# Designing a nanobody against a methyltransferase domain-containing protein

The target is a methyltransferase domain-containing protein from Gammaproteobacteria.

Target sequence: MPASKANEIRTRGITILQKSHPDIRRLRREAHIPSIHGNKVWNSSFVVMDYLKRHRPPEGSRHMDIGCGWGVLAVYSAKRLGLDVTAVDADPDVFPYLDLHAERNGVTITTRRARFERLTRKQMQGVHTITGADVCFWDELTPVLFKLIRRALSAGVQQIIIADPGRAPFYALAEQCIERFDARLEERRTSKPRPASADLLIIEPPR

Starting nanobody, numbered sequentially: QVQLVESGGGLVQPGRSLRLSCAASGYLSSSDVVAWYRQAPGKQRELVASIFPNKYTRYADSVKGRFTISRDNGKNTVYLQMNSLKPEDTAVYYCNVKGKDYWGQGTQVTVSS

Predicted starting complex, target first:
Amino acid sequence: MPASKANEIRTRGITILQKSHPDIRRLRREAHIPSIHGNKVWNSSFVVMDYLKRHRPPEGSRHMDIGCGWGVLAVYSAKRLGLDVTAVDADPDVFPYLDLHAERNGVTITTRRARFERLTRKQMQGVHTITGADVCFWDELTPVLFKLIRRALSAGVQQIIIADPGRAPFYALAEQCIERFDARLEERRTSKPRPASADLLIIEPPR
Amino acid sequence: QVQLVESGGGLVQPGRSLRLSCAASGYLSSSDVVAWYRQAPGKQRELVASIFPNKYTRYADSVKGRFTISRDNGKNTVYLQMNSLKPEDTAVYYCNVKGKDYWGQGTQVTVSS
Repeated sequence: MPASKANEIRTRGITILQKSHPDIRRLRREAHIPSIHGNKVWNSSFVVMDYLKRHRPPEGSRHMDIGCGWGVLAVYSAKRLGLDVTAVDADPDVFPYLDLHAERNGVTITTRRARFERLTRKQMQGVHTITGADVCFWDELTPVLFKLIRRALSAGVQQIIIADPGRAPFYALAEQCIERFDARLEERRTSKPRPASADLLIIEPPR
Repeated sequence: QVQLVESGGGLVQPGRSLRLSCAASGYLSSSDVVAWYRQAPGKQRELVASIFPNKYTRYADSVKGRFTISRDNGKNTVYLQMNSLKPEDTAVYYCNVKGKDYWGQGTQVTVSS
């Protein structure tokens, strides 16, 4: 496996630029300051990557990554899984960072600015897989994400994976989804770039 | 098919404690969320407490601070420790895996002076 530099992480066949990287610093100087702290930790994203590698969507199928941040999961999905990726975030200031990562990894990713409550059933039609890493961090997001998941399932989405390090709003969401959608909750671990774990809320309805 | 059998109910005075047990016959996955529910006469069944595969717990507001759910994976058993019992806690208590839609007989808890 390629060695990581101090300002880059190279893992799973993708390159991730860290906060100290000159190109990241340049974006910060250009006043592209995201409202969330999406540049710190991608452990939940790595766990989702490993899950998707073992539970692959059909090659070329449509994938929507909600709360995409800097696009680490979206880039992996496009580059390594061959998916047609739309990356969604409410904060447009993340998109320059996503674009930088897409360029660095040689992939094309469609971006969409949207709040979770504004993602419509129509916008999710034809989407096979939805992922969201670290997206259920406040109590009010629980019902918002529950309703989004319900719309996604009604639109025919076949695979939904919401990952979290174990925050209370996520467990509240998980309980509702298990009860209503026959969802699963699984703790998954990963070893690279460092040992980490995350909980996966998984919804894969039978046909 | 997993069957869950509740036990440990009884008649107790207000302020006292009971420990309910939920023993599984058959396979209980370490990824299953197990919950205690209760149903008082004339009321709908309500969620009391849940325990997740990673031992995270959740409680109904009415029991928070008084009840504790726990899980013994070695004995394939889930417990509900009920402290500071009130007459309002009088109900038949059930345990089940979240998402299952069949129920056992439950165990009666009666809190009365």

All structures and binding outcomes here are computed, and none has been tested by experiment.

## The three CDR loops

Problem: What does Ser31→Met/Phe52→Val/Arg58→Leu, spanning CDR1 and CDR2, do to the starting nanobody?

Solution: The mutant is predicted to bind better and becomes the parent sequence. Ser31 only grazed target Leu185, whereas Met31 lies against Leu185 and Glu187. Val52 gives up phenylalanine's contacts with target Tyr171, Glu175 and Leu185, and Leu58 loses arginine's salt bridge to Glu175.

The nanobody also shifts. Its Asn54 loses hydrogen bonds to target Tyr171 and Asp199, but its Val33 reaches Glu175, and its Lys55 meets Tyr171 and pairs with Glu187. No single substitution can take the credit.

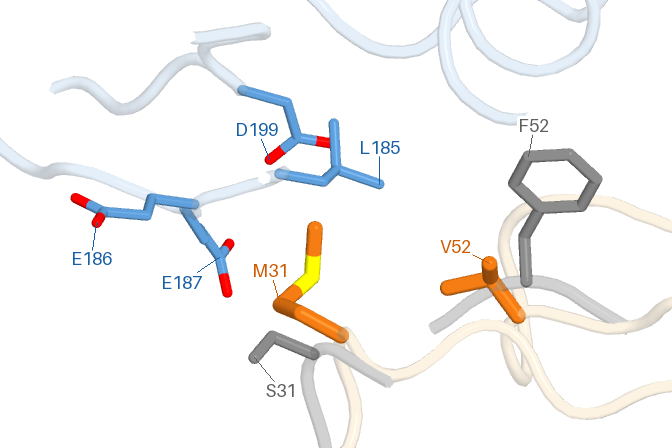
Ser31→Met/Phe52→Val near target Leu185, Glu186, Glu187 and Asp199, with the old binder laid onto the new pose; old side chains are gray, new ones orange and target residues blue. Only one of the repeated predictions is pictured each time, with dashes for its possible hydrogen bonds; the text goes by what most predictions agree on, which may be fewer bonds.

Problem: How does Lys98→Ile in CDR3 fare?

Solution: It is predicted to boost binding and is kept. Lysine touched Glu175 and Ile178 on the target helix and formed a salt bridge with Glu179. Isoleucine packs against all three, suggesting that nonpolar contact is worth more here than the charge pair.

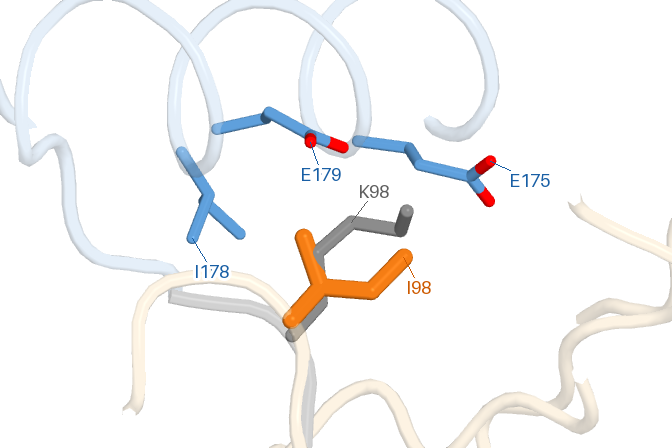
Lys98→Ile with target Glu175, Ile178 and Glu179.

Problem: What follows from Val33→Phe in CDR1?

Solution: The predicted effect is positive, and Phe33 joins the parent sequence. Valine reached only target Glu175. The ring also touches Tyr171, Ala174, Ile178 and Leu185, probably filling a largely nonpolar patch between helix and strand. The binder's Met31 additionally gains target Asp199.

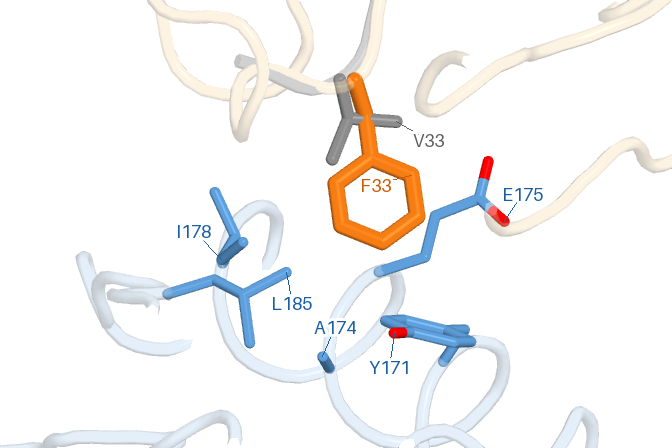
Val33→Phe with target Tyr171, Ala174, Glu175, Ile178 and Leu185.

Problem: What about Met31→Lys/Phe33→Arg/Leu58→Gly?

Solution: This mutant is predicted to bind far worse and is discarded. It has no reliable pose, so its contacts are unknown. Although the target site is acidic, positive charges may be poor replacements for the packing of Met31 and Phe33. Glycine could also contribute.

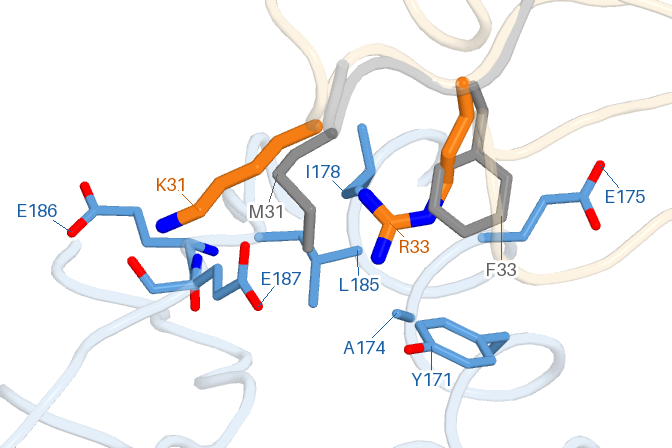
Met31→Lys/Phe33→Arg laid onto the parent's pose, with target residues including Tyr171, Ile178, Leu185 and Glu187.

Problem: How does the parent sequence respond to Ile98→Asn?

Solution: The substitution is predicted to be very harmful, so Ile98 stays. Isoleucine rested against target Glu175 and Glu179, while the mutant cannot be placed with confidence. Short, polar asparagine plausibly lacks the hydrocarbon surface that both isoleucine and lysine offer.

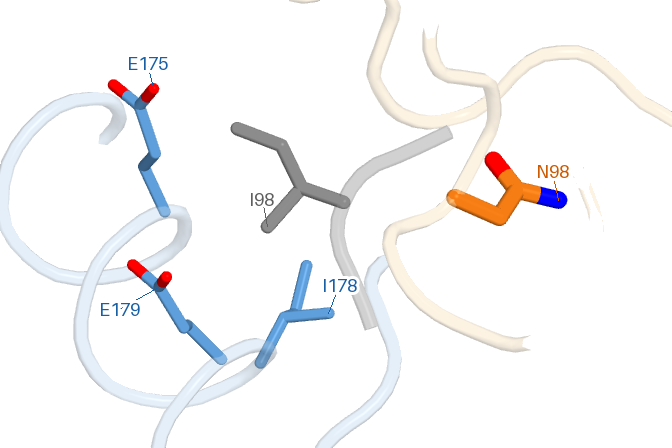
Ile98→Asn laid onto the parent's pose, with target Glu175, Ile178 and Glu179.

## CDR2 and the surrounding interface

Problem: What happens with Lys55→Met?

Solution: It is predicted to diminish binding sharply and is dropped. Lysine lay against target Tyr171 and formed salt bridges with Glu187 and Asp199. Methionine holds no lasting contact, the pose moves, and the binder's Tyr56 loses target Ala172. Since the two side chains have similar reach, charge is the likely missing ingredient.

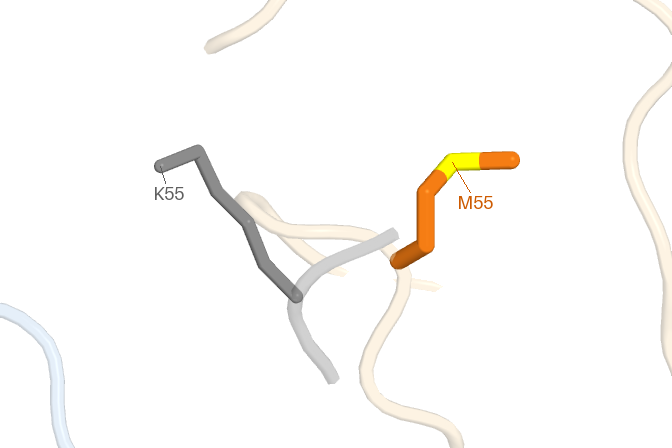
Lys55→Met, with the old binder laid onto the new pose.

Problem: What is the effect of Tyr56→Trp/Leu58→Arg?

Solution: The pair is predicted to be helpful, and both are carried forward. Tyrosine covered target Tyr171 and Ala172, and the larger tryptophan extends to Ala168. Arginine restores the salt bridge to target Glu175, which leucine merely brushed. Either or both could explain the gain.

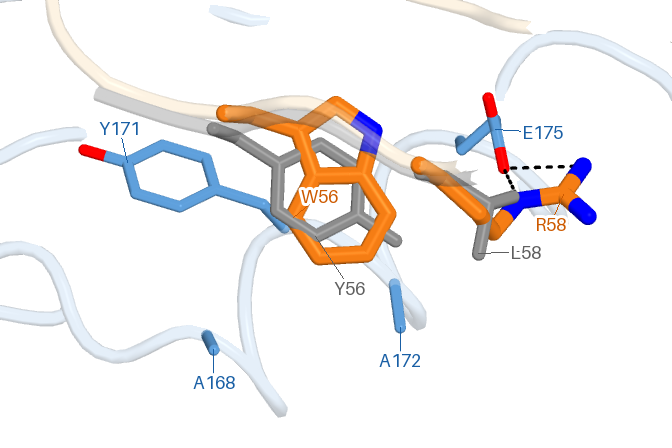
Tyr56→Trp/Leu58→Arg with target Ala168, Tyr171, Ala172 and Glu175.

Problem: How does Phe33→Leu/Lys55→Phe compare with the parent sequence?

Solution: The predicted effect is strongly negative, and neither is kept. Leu33 retains target Glu175 and Ile178 but loses Ala174 and Leu185. Phe55 forfeits both salt bridges and finds no stable partner, while the binder's Trp56 leaves target Ala172. Binder residues Val52, Pro53 and Asn54 gain contacts with target Tyr171, apparently too little to compensate.

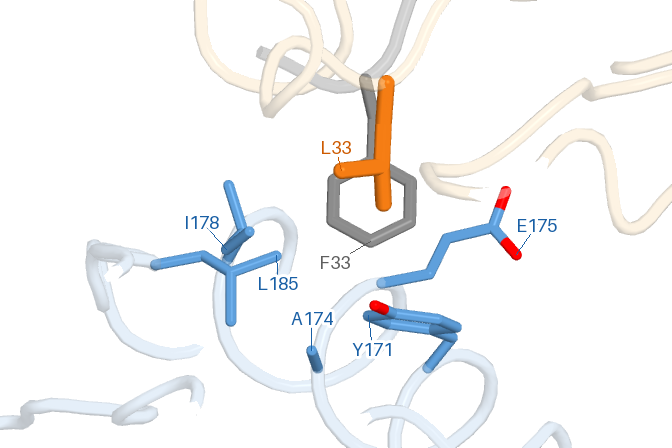
Phe33→Leu with target Tyr171, Ala174, Glu175, Ile178 and Leu185.

Problem: What does Arg58→Glu do?

Solution: The mutant is predicted to bind much worse, so arginine remains. The salt bridge to target Glu175 gives way to two negative charges close together. Repulsion probably adds to the cost, since an earlier parent sequence managed with neutral leucine here.

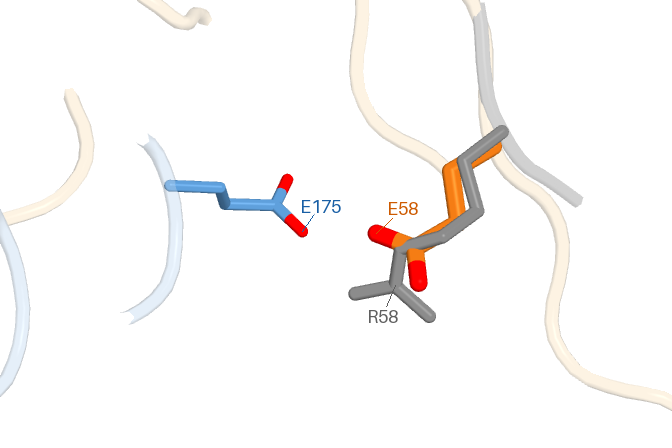
Arg58→Glu with target Glu175.

## Contacts across the target's helix and strands

Problem: What comes of Met31→Tyr/Phe33→His in CDR1?

Solution: The pair is predicted to diminish binding greatly and is set aside. Met31 lay across target Leu185, Glu186, Glu187 and Asp199, with Phe33 linking helix and strand. No dependable pose emerges for the mutant. Tyrosine may be too rigid or histidine too polar, but their effects cannot be separated.

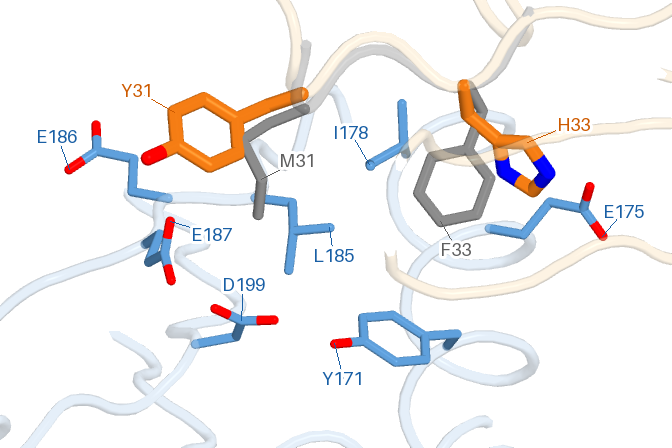
Met31→Tyr/Phe33→His laid onto the parent's pose, with target residues including Glu175, Ile178, Leu185 and Glu187.

Problem: How does Trp56→Phe/Arg58→Pro/Ile98→Pro turn out?

Solution: It is predicted to be severely harmful, leaving the parent sequence unchanged. The replaced residues all touched the target helix, and the mutant's placement is uncertain. Phenylalanine offers a smaller ring, while the prolines remove a charge and a branched side chain and may distort the backbone.

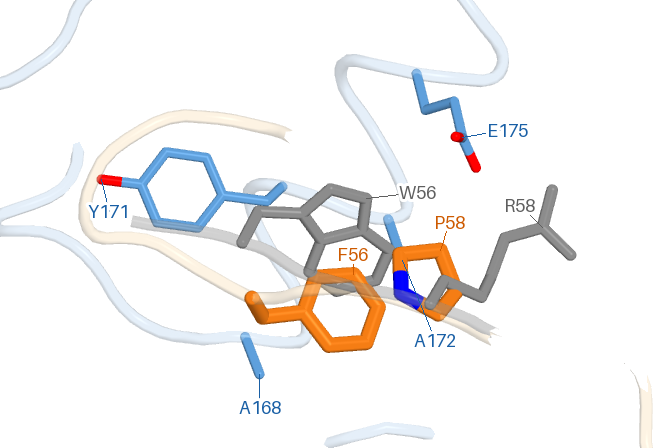
Trp56→Phe/Arg58→Pro laid onto the parent's pose, with target Ala168, Tyr171, Ala172 and Glu175.

Problem: What results from Phe33→Leu/Arg58→Trp?

Solution: Predicted binding is far worse, and the mutant is discarded. Leu33 touches only target Glu175, losing Ala174, Ile178 and Leu185. Trp58 replaces the salt bridge with no consistent contact. The binder's Trp56 picks up Glu175, which seems a poor return for those losses.

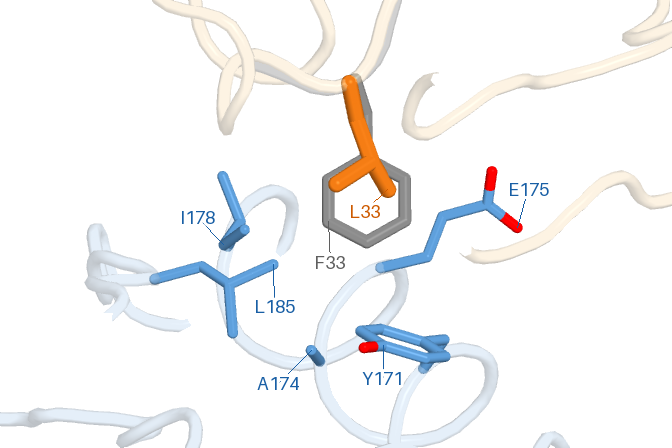
Phe33→Leu with target Tyr171, Ala174, Glu175, Ile178 and Leu185.

Problem: What about Trp56→Leu alone?

Solution: The predicted effect is large and negative, so Trp56 stays. Leucine keeps target Ala168 and Tyr171 but loses Ala172. That modest change hardly explains the size of the drop, though a broad ring may cover this stretch of helix more fully.

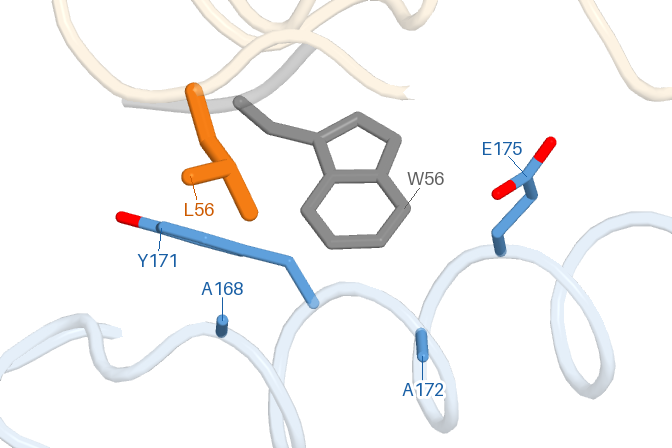
Trp56→Leu with target Ala168, Tyr171, Ala172 and Glu175.

Problem: How does Met31→Tyr/Lys55→Phe/Gly99→Ser, one substitution per CDR, fare?

Solution: It is predicted to bind much worse and is not adopted. The pose is too uncertain to assign contacts. Losing Lys55's charge is a plausible cause, given Lys55→Met. Yet the mutant also replaces Met31 on the target strands and Gly99, which skimmed target Ile178 and Glu179.

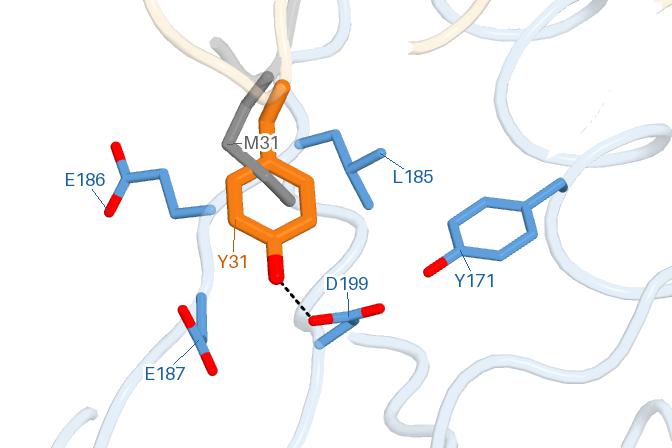
Met31→Tyr with target Tyr171, Leu185, Glu186, Glu187 and Asp199.

Problem: What follows from Phe33→Val/Arg58→Tyr/Gly99→Tyr?

Solution: The combination is predicted to be very harmful and is dropped. It yields no trustworthy pose. Valine undoes the earlier gain from Phe33, Tyr58 cannot form a salt bridge with target Glu175, and Tyr99 adds bulk near the helix. Any of these might contribute.

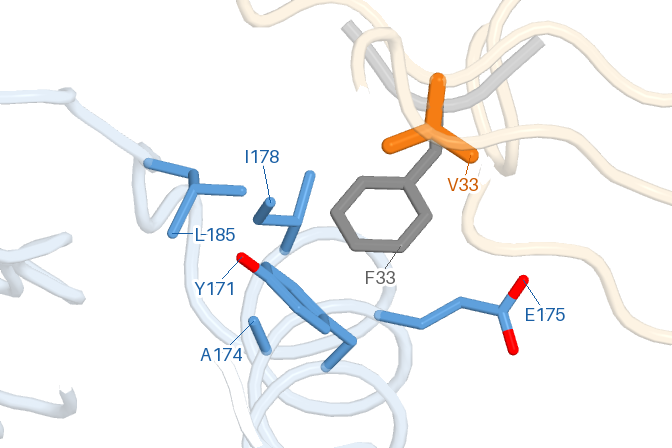
Phe33→Val laid onto the parent's pose, with target Tyr171, Ala174, Glu175, Ile178 and Leu185.

## What this target wants from a binder

The best design carries Ser31→Met/Val33→Phe/Phe52→Val/Tyr56→Trp/Lys98→Ile, with Arg58 restored. It has a confidently modelled interface and is predicted to bind far better than the starting nanobody.

Final sequence: QVQLVESGGGLVQPGRSLRLSCAASGYLSSMDFVAWYRQAPGKQRELVASIVPNKWTRYADSVKGRFTISRDNGKNTVYLQMNSLKPEDTAVYYCNVIGKDYWGQGTQVTVSS

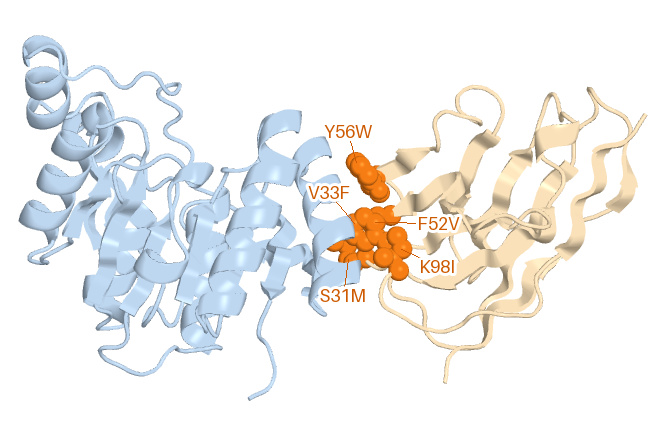
The whole final complex, with the target pale blue, the binder pale orange and side chains that differ from the start as orange spheres.

The predictions favor broad, nonpolar packing on the target helix. Binder Phe33 spans Ala174, Glu175, Ile178 and the strand residue Leu185. Binder Trp56 covers Ala168, Tyr171 and Ala172, and Ile98 rests against Glu175 and Glu179. Flexible Met31 lies across the target strands, though its contribution was never isolated.

They also favor positive charge in particular places: binder Lys55 beside target Glu187 and Asp199, and Arg58 beside Glu175, which also forms a hydrogen bond with binder Ser50. An acidic neighbor does not always call for a basic residue, as the preference for isoleucine over lysine at binder position 98 shows.

The clearest things to avoid, by these predictions, are an uncharged residue at binder position 55, an acid at 58, a small aliphatic side chain at 33 or 56, and a short polar one at 98.